# Reshaping a nanobody against a UPF0235 protein

An arginine sits right beside a glutamate on a helix near the target's C-terminus, offering a binder opposite charges in one small patch. The target is the UPF0235 protein LCC11_36_59 from Verrucomicrobiota, and the binder is a 122-residue nanobody.

Target sequence: MAELNVRVIPNASRDEIVGWHAGALKIKTAVAPESGKANKAICALLAKHLGLPKRAVSVLRGQTNSQKCLLVEGLSEAELRERLGG

Starting nanobody: QVQLAESGGGLVQAGGSLRLSCAASGRTSSLSYMGWFRQAPGKERDFVAGIVLGVGATYYADSVKGRFTITRDNYKNTLYLQMDSLKPEDTAVYYCKGSSIDDDTLKKTDVWGQGTLVTVSS

In silico complex, binder last:
């Protein structure tokens, strides 16, 4: 399993993985900044882009913060970077 | 229950091109990721390029960006690597990898082809 630092930008026109900035993956979401719904949308987006089941990605820290740490099960850190371009 | 078979390797002069193929057979619907790796003599197996199945996102090692292109023909269950502007340092055995993950256990299973040799002469 691996940890992934993200920075979330809510109220975007669509859900999108933007790219890496300063060691964190920037993610846009169309979902309003209600923490439960936005968190679920972000984890689902990442799982899809990683080729993982939805339950493999969860919020480890920062549930109510735009800067979050996610837990990714089923991949090593090296494999995570192979699939996200880091 | 997935088998991978690479083809298309060979001898080519620097600056030349080759296209590698990886035919997937068996329970290919279980695959979520495919990629190309290479191993030069005396070196570790290194990532070259990968594609996440479904969304189709592609990623490349820095050493091959702009020269190599990974694509997939979903109809034929075949992964391709177009290699252009080849250099002697691209000489290696190239391996196809397929990965699946169990929805319940989250265990990842990797399968590898047997490899195809690419030799780039100066």
């Amino acid at each position: 399993m691996a940890e992934l630092n993200v920075r979330v930008i809510p109220n975007a026109s669509r859900d999108e993985i933007v790219g890496w900035h300063a060691g964190a993956l920037k993610i846009k979401t169309a979902v309003a900044p209600e923490s439960g719904k936005a968190n679920k949308a972000i984890c689902a987006l990442l799982a899809k882009h990683l080729g993982l089941p939805k339950r493999a990605v969860s919020v480890l820290r920062g549930q109510t913060n735009s800067q979050k740490c996610l837990l990714v099960e089923g991949l090593s850190e090296a494999e995570l970077r192979e699939r996200l371009g880091g | 229950q997935v088998q991978l078979a690479e083809s298309g390797g060979g001898l080519v002069q620097a600056g030349g091109s080759l296209r590698l193929s990886c035919a997937a057979s068996g329970r290919t619907s279980s695959l979520s990721y495919m990629g190309w790796f290479r191993q030069a003599p005396g070196k570790e197996r290194d990532f070259v390029a990968g594609i996440v199945l479904g969304v189709g996102a592609t990623y490349y090692a820095d050493s091959v960006k702009g020269r190599f292109t990974i694509t997939r023909d979903n109809y034929k269950n075949t992964l391709y690597l177009q290699m252009d502007s080849l250099k002697p340092e691209d000489t290696a055995v190239y391996y196809c990898k397929g990965s699946s993950i169990d929805d319940d256990t989250l265990k990842k299973t990797d399968v590898w082809g047997q490899g195809t040799l690419v030799t780039v002469s100066s």

Every structure and shift in binding described here comes from computation, with nothing measured. Numbering runs sequentially along each chain rather than following an antibody scheme. Each trial modifies the working design, the best so far, and is compared with it.

## Trial 1: V52L

Problem: Can CDR2 take a longer hydrophobic side chain?

Solution: V52L is predicted to be severely damaging. Valine rests against the target's H49 and L50, but the leucine variant has no reliable placement, leaving the cause unclear.

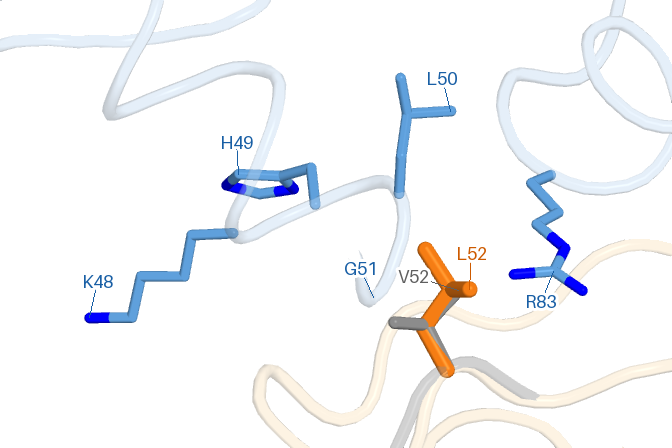
V52L overlaid on the earlier pose near target H49 and L50, with the old side chain gray, the new one orange and target residues blue. Only one of the repeated predictions is pictured each time, with dashes for its possible hydrogen bonds; the discussion ignores those that don't recur across predictions.

## Trial 2: S99A and I101H

Problem: What happens when CDR3 loses a hydroxyl and gains an imidazole?

Solution: The pair is predicted to be highly damaging. S99 grazes target R83, and I101 lies against target L52 and P53. The variant cannot be placed confidently, and neither change can be singled out.

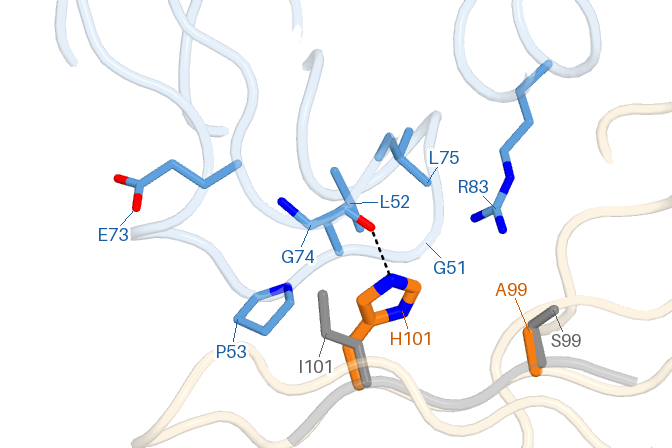
S99A and I101H near target L52, P53 and R83.

## Trial 3: S32N and K108N

Problem: How do asparagines fare in CDR1 and CDR3?

Solution: Together they are predicted to be advantageous, and both enter the working design. N32 keeps serine's hydrogen bond to the target's G51 backbone and adds one to R83. N108 trades lysine's salt bridge with target E79 for a hydrogen bond to the G74 backbone, while binder K97 picks up target E82. Either change could be responsible.

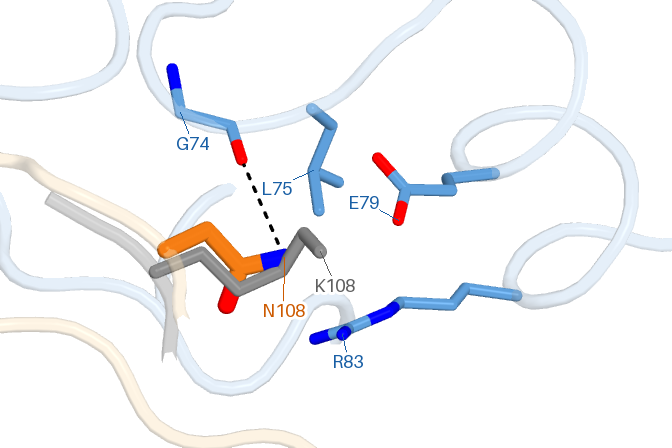
K108N near target G74, L75 and E79.

## Trial 4: Y59R and S99L

Problem: Does arginine in CDR2 combine well with leucine in CDR3?

Solution: Heavy damage to binding is predicted. R59 adds hydrogen bonds to the target backbone at R81 and E82, but L99 only brushes target L75, E79 and R83, and binder N32 loses its bond to G51. New hydrogen bonds evidently guarantee nothing.

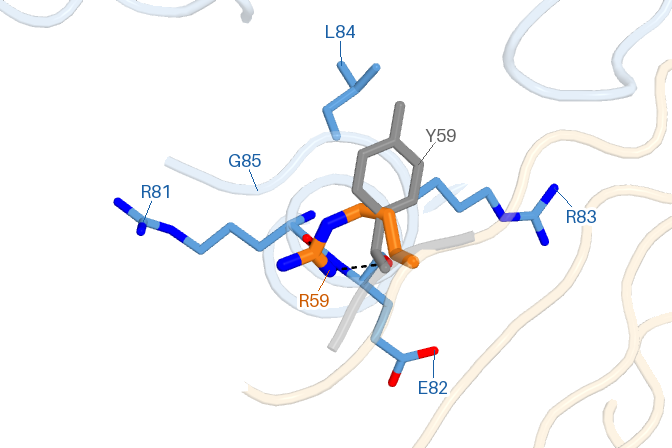
Y59R near target R81 through G85.

## Trial 5: Y33N

Problem: Can a small amide replace this CDR1 ring?

Solution: Y33N is predicted to be very damaging. Tyrosine lies against target R83, and no dependable pose emerges without it. Asparagine may be too short to cover the arginine.

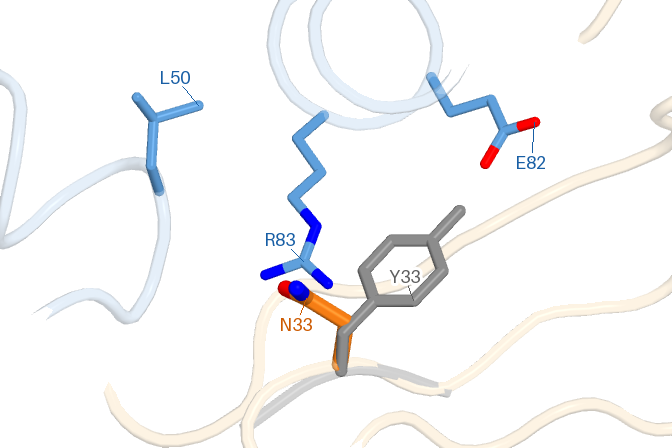
Y33N overlaid on the earlier pose near target E82 and R83.

## Trial 6: V52D and Y59D

Problem: What do two aspartates do in CDR2?

Solution: They are predicted to be severely damaging. V52 contacts target L50 and R83, and Y59 covers R83 through G85. The variant has no trustworthy pose, though burying short, charged side chains there is plausibly costly.

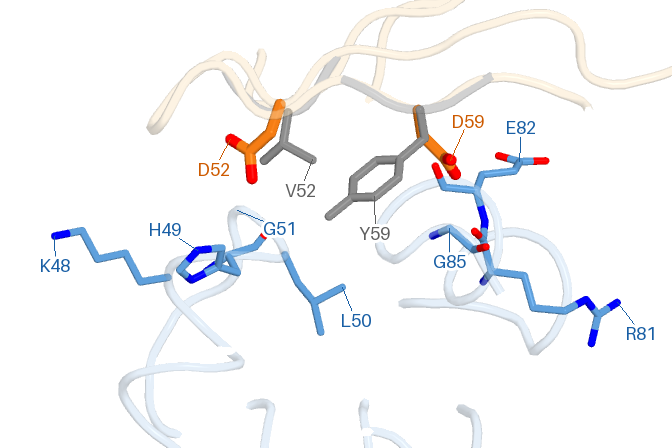
V52D and Y59D overlaid on the earlier pose near target L50, E82 and G85.

## Trial 7: D103L

Problem: Does CDR3 need this negative charge?

Solution: D103L is predicted to be tolerated, and the working design stays put. Both residues touch target P53 and hydrogen-bond to R55 through their own backbone, which probably explains why the side chain matters little.

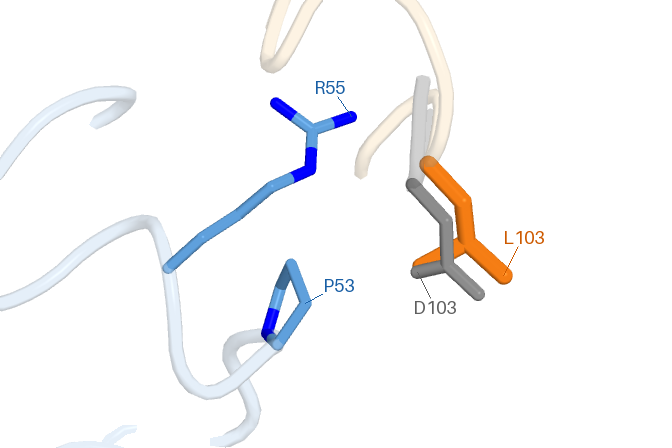
D103L near target P53 and R55.

## Trial 8: L106D and D110N

Problem: What if a negative charge moves along CDR3?

Solution: The prediction is strongly damaging. L106 nestles among target P53, R55, A56 and E73, while D110 sits near the like-charged E79. No convincing pose remains. Replacing a packed leucine with an acid is suspect, but is not tested separately.

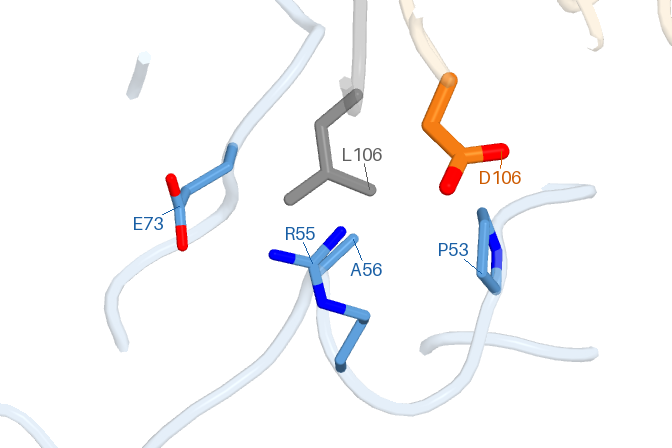
L106D overlaid on the earlier pose near target P53, R55, A56 and E73.

## Trial 9: Y59R

Problem: How does this CDR2 arginine do alone?

Solution: Y59R is predicted to be advantageous and is carried forward. Like tyrosine, arginine lies along target L84 and G85, but it exchanges contact with R83 for packing on E82 and a hydrogen bond to that residue's backbone. A positive side chain plausibly suits this acidic neighbor. The comparison points to S99L as the trouble in trial 4.

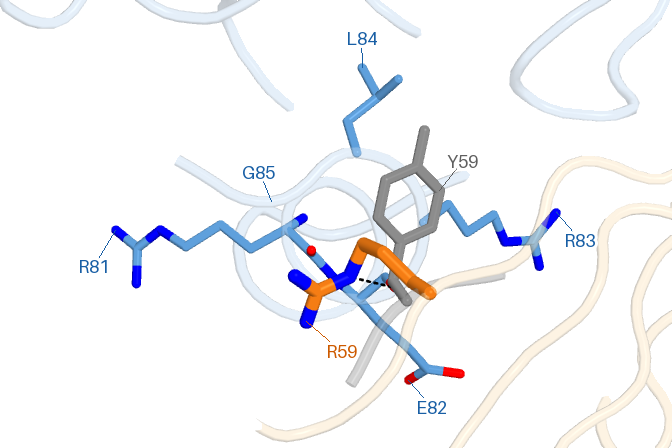
Y59R beside target E82, L84 and G85.

## Trial 10: V55D

Problem: Can this CDR2 valine become an acid?

Solution: V55D is predicted to be tolerated, but is not kept. Aspartate touches target K48 as valine does, without forming a salt bridge, and binder N32 loses its bond to R83.

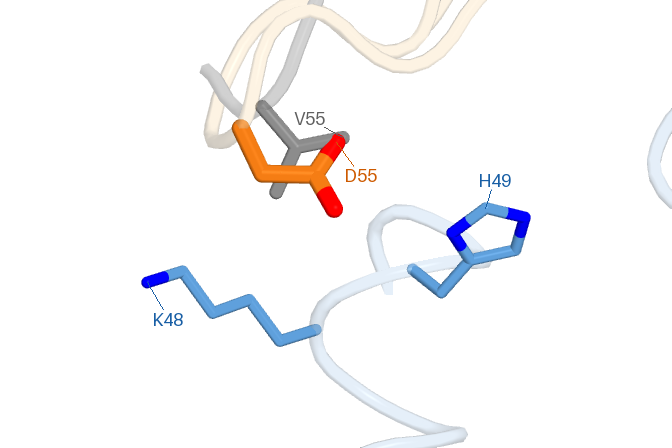
V55D near target K48 and H49.

## Trial 11: Y33H and L106W

Problem: What follows from a smaller ring in CDR1 and a bulky one in CDR3?

Solution: This combination is predicted to be highly damaging. Y33 by now hydrogen-bonds to target E82, whereas histidine keeps only the R83 contact. W106 loses target P53, and the backbones of binder D103 and D104 release R55. Tryptophan may displace the loop, but either change could contribute.

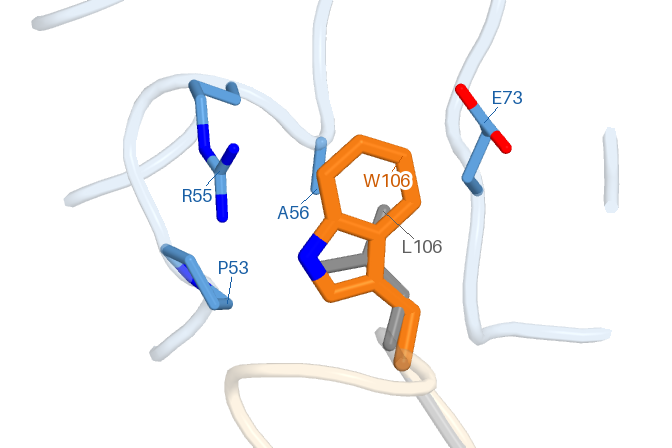
L106W near target P53, R55, A56 and E73.

## Trial 12: K97Y

Problem: Can tyrosine replace lysine at the base of CDR3?

Solution: K97Y comes out as severely damaging in the prediction. The salt bridge to target E82 disappears, and tyrosine merely skims E79. Binder Y33 also lets go of E82, suggesting that lysine helps organize the contacts around this glutamate.

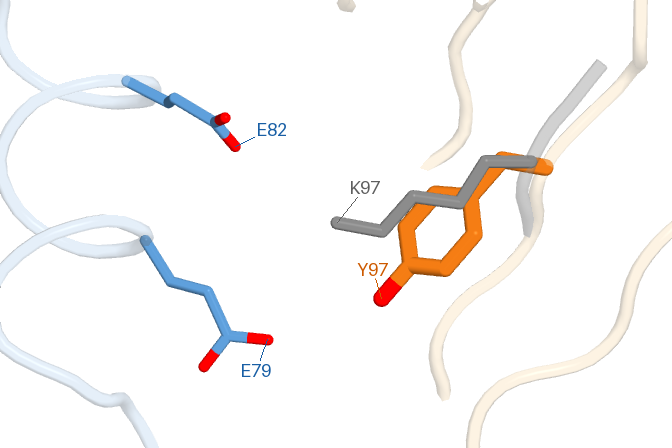
K97Y near target E79 and E82.

## Trial 13: V52L

Problem: How does this CDR2 leucine behave in the current working design?

Solution: Here V52L is predicted to be advantageous, and it is kept. Leucine retains valine's contacts with target H49 and L50 and also reaches R83, whose hydrogen bond passes from binder N32 to S99. Only S32N, K108N and Y59R separate this variant from trial 1, so leucine's value appears to depend on that background.

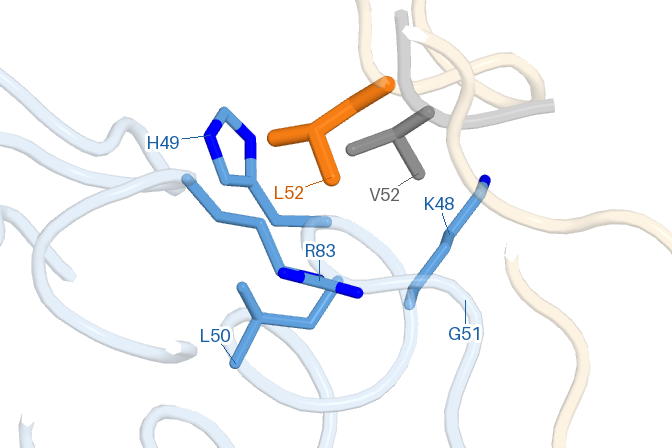
V52L near target H49, L50 and R83.

## Trial 14: D104N and D110H

Problem: What comes of removing two CDR3 acids?

Solution: The changes are predicted to be damaging. N104 preserves the backbone bond to target R55, and H110 removes the like-charge pairing with E79 while hardly touching it. However, binder Y33 and framework F47 both lose target E82, which may outweigh any relief.

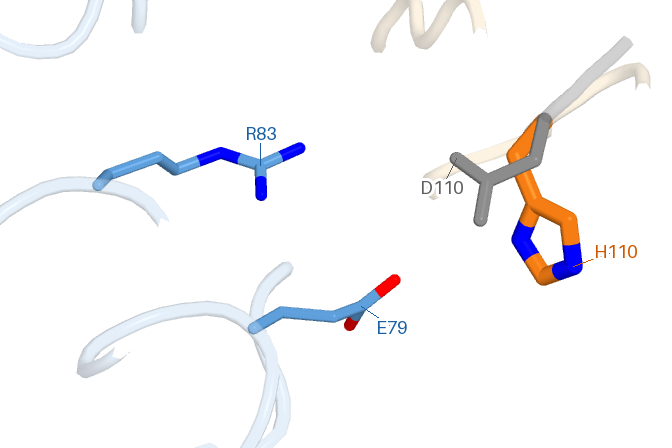
D110H near target E79 and R83.

## Trial 15: T105I

Problem: Does a more hydrophobic residue matter here in CDR3?

Solution: T105I is predicted to be tolerated and is left out. Both side chains scarcely reach target R55. Binder I101 and N108 gain contacts with G74, to no evident benefit.

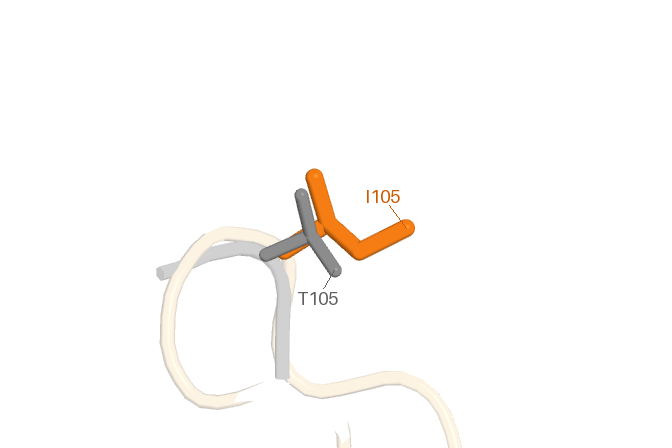
T105I, with no target residue close enough to be drawn.

## Trial 16: I101T

Problem: Will a smaller, polar residue serve in CDR3?

Solution: The prediction has I101T as tolerated, so isoleucine stays. Threonine loses target P53 but keeps target L52, perhaps because it shares isoleucine's branched shape.

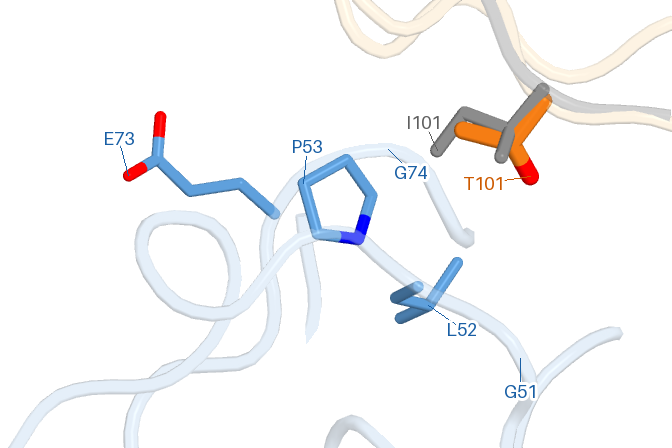
I101T near target L52 and P53.

## Trial 17: Y33W

Problem: How does a larger ring fare in CDR1?

Solution: Y33W is predicted to be damaging. Tryptophan still covers target R83 but loses tyrosine's packing and hydrogen bond with E82, and binder K97 switches from E82 to E79. Tyrosine seems to supply both the right size and a well-placed hydroxyl.

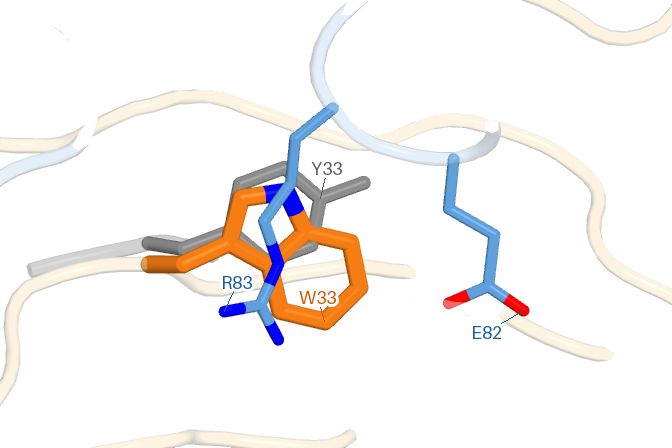
Y33W near target E82 and R83.

## The final design

The best design comes from trial 13 and carries S32N, V52L, Y59R and K108N. It is predicted to bind far better than the start, with a confidently modelled interface.

Final nanobody: QVQLAESGGGLVQAGGSLRLSCAASGRTSSLNYMGWFRQAPGKERDFVAGILLGVGATRYADSVKGRFTITRDNYKNTLYLQMDSLKPEDTAVYYCKGSSIDDDTLKNTDVWGQGTLVTVSS

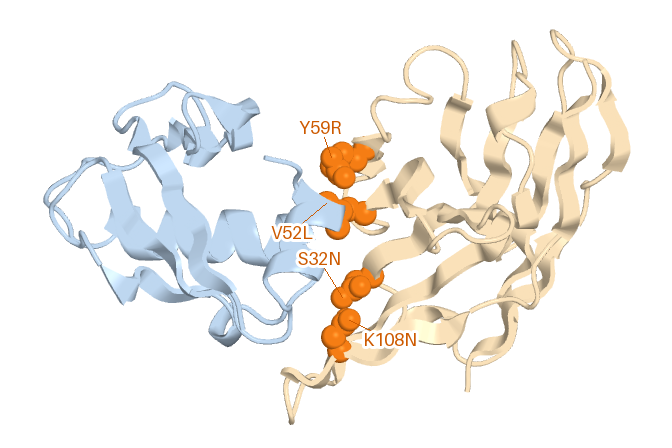
The final complex, with the target pale blue, the binder pale orange and side chains that differ from the start as orange spheres.

## What this target wants

The predictions favor surrounding target E82 with tyrosine at binder position 33, arginine at 59 and lysine at 97, backed by framework F37 and F47. Neighboring R83 takes packing from Y33 and a hydrogen bond from the small S99. Binder position 52 suits a hydrophobic residue against target H49 and L50, with leucine favored only alongside the other retained changes.

The asparagines at 32 and 108, favored as a pair, end up hydrogen-bonding to target G51 and E79. L106 packs among target P53, R55, A56 and E73, while binder positions 103 and 104 hold R55 through their backbone. Positions 55, 101, 103 and 105 each tolerate the single change tried.

The predictions argue against replacing Y33 or K97, or putting leucine at 99. Acids at 52, 59 and 106, and tryptophan at 106, also look risky, although they appear only in paired changes.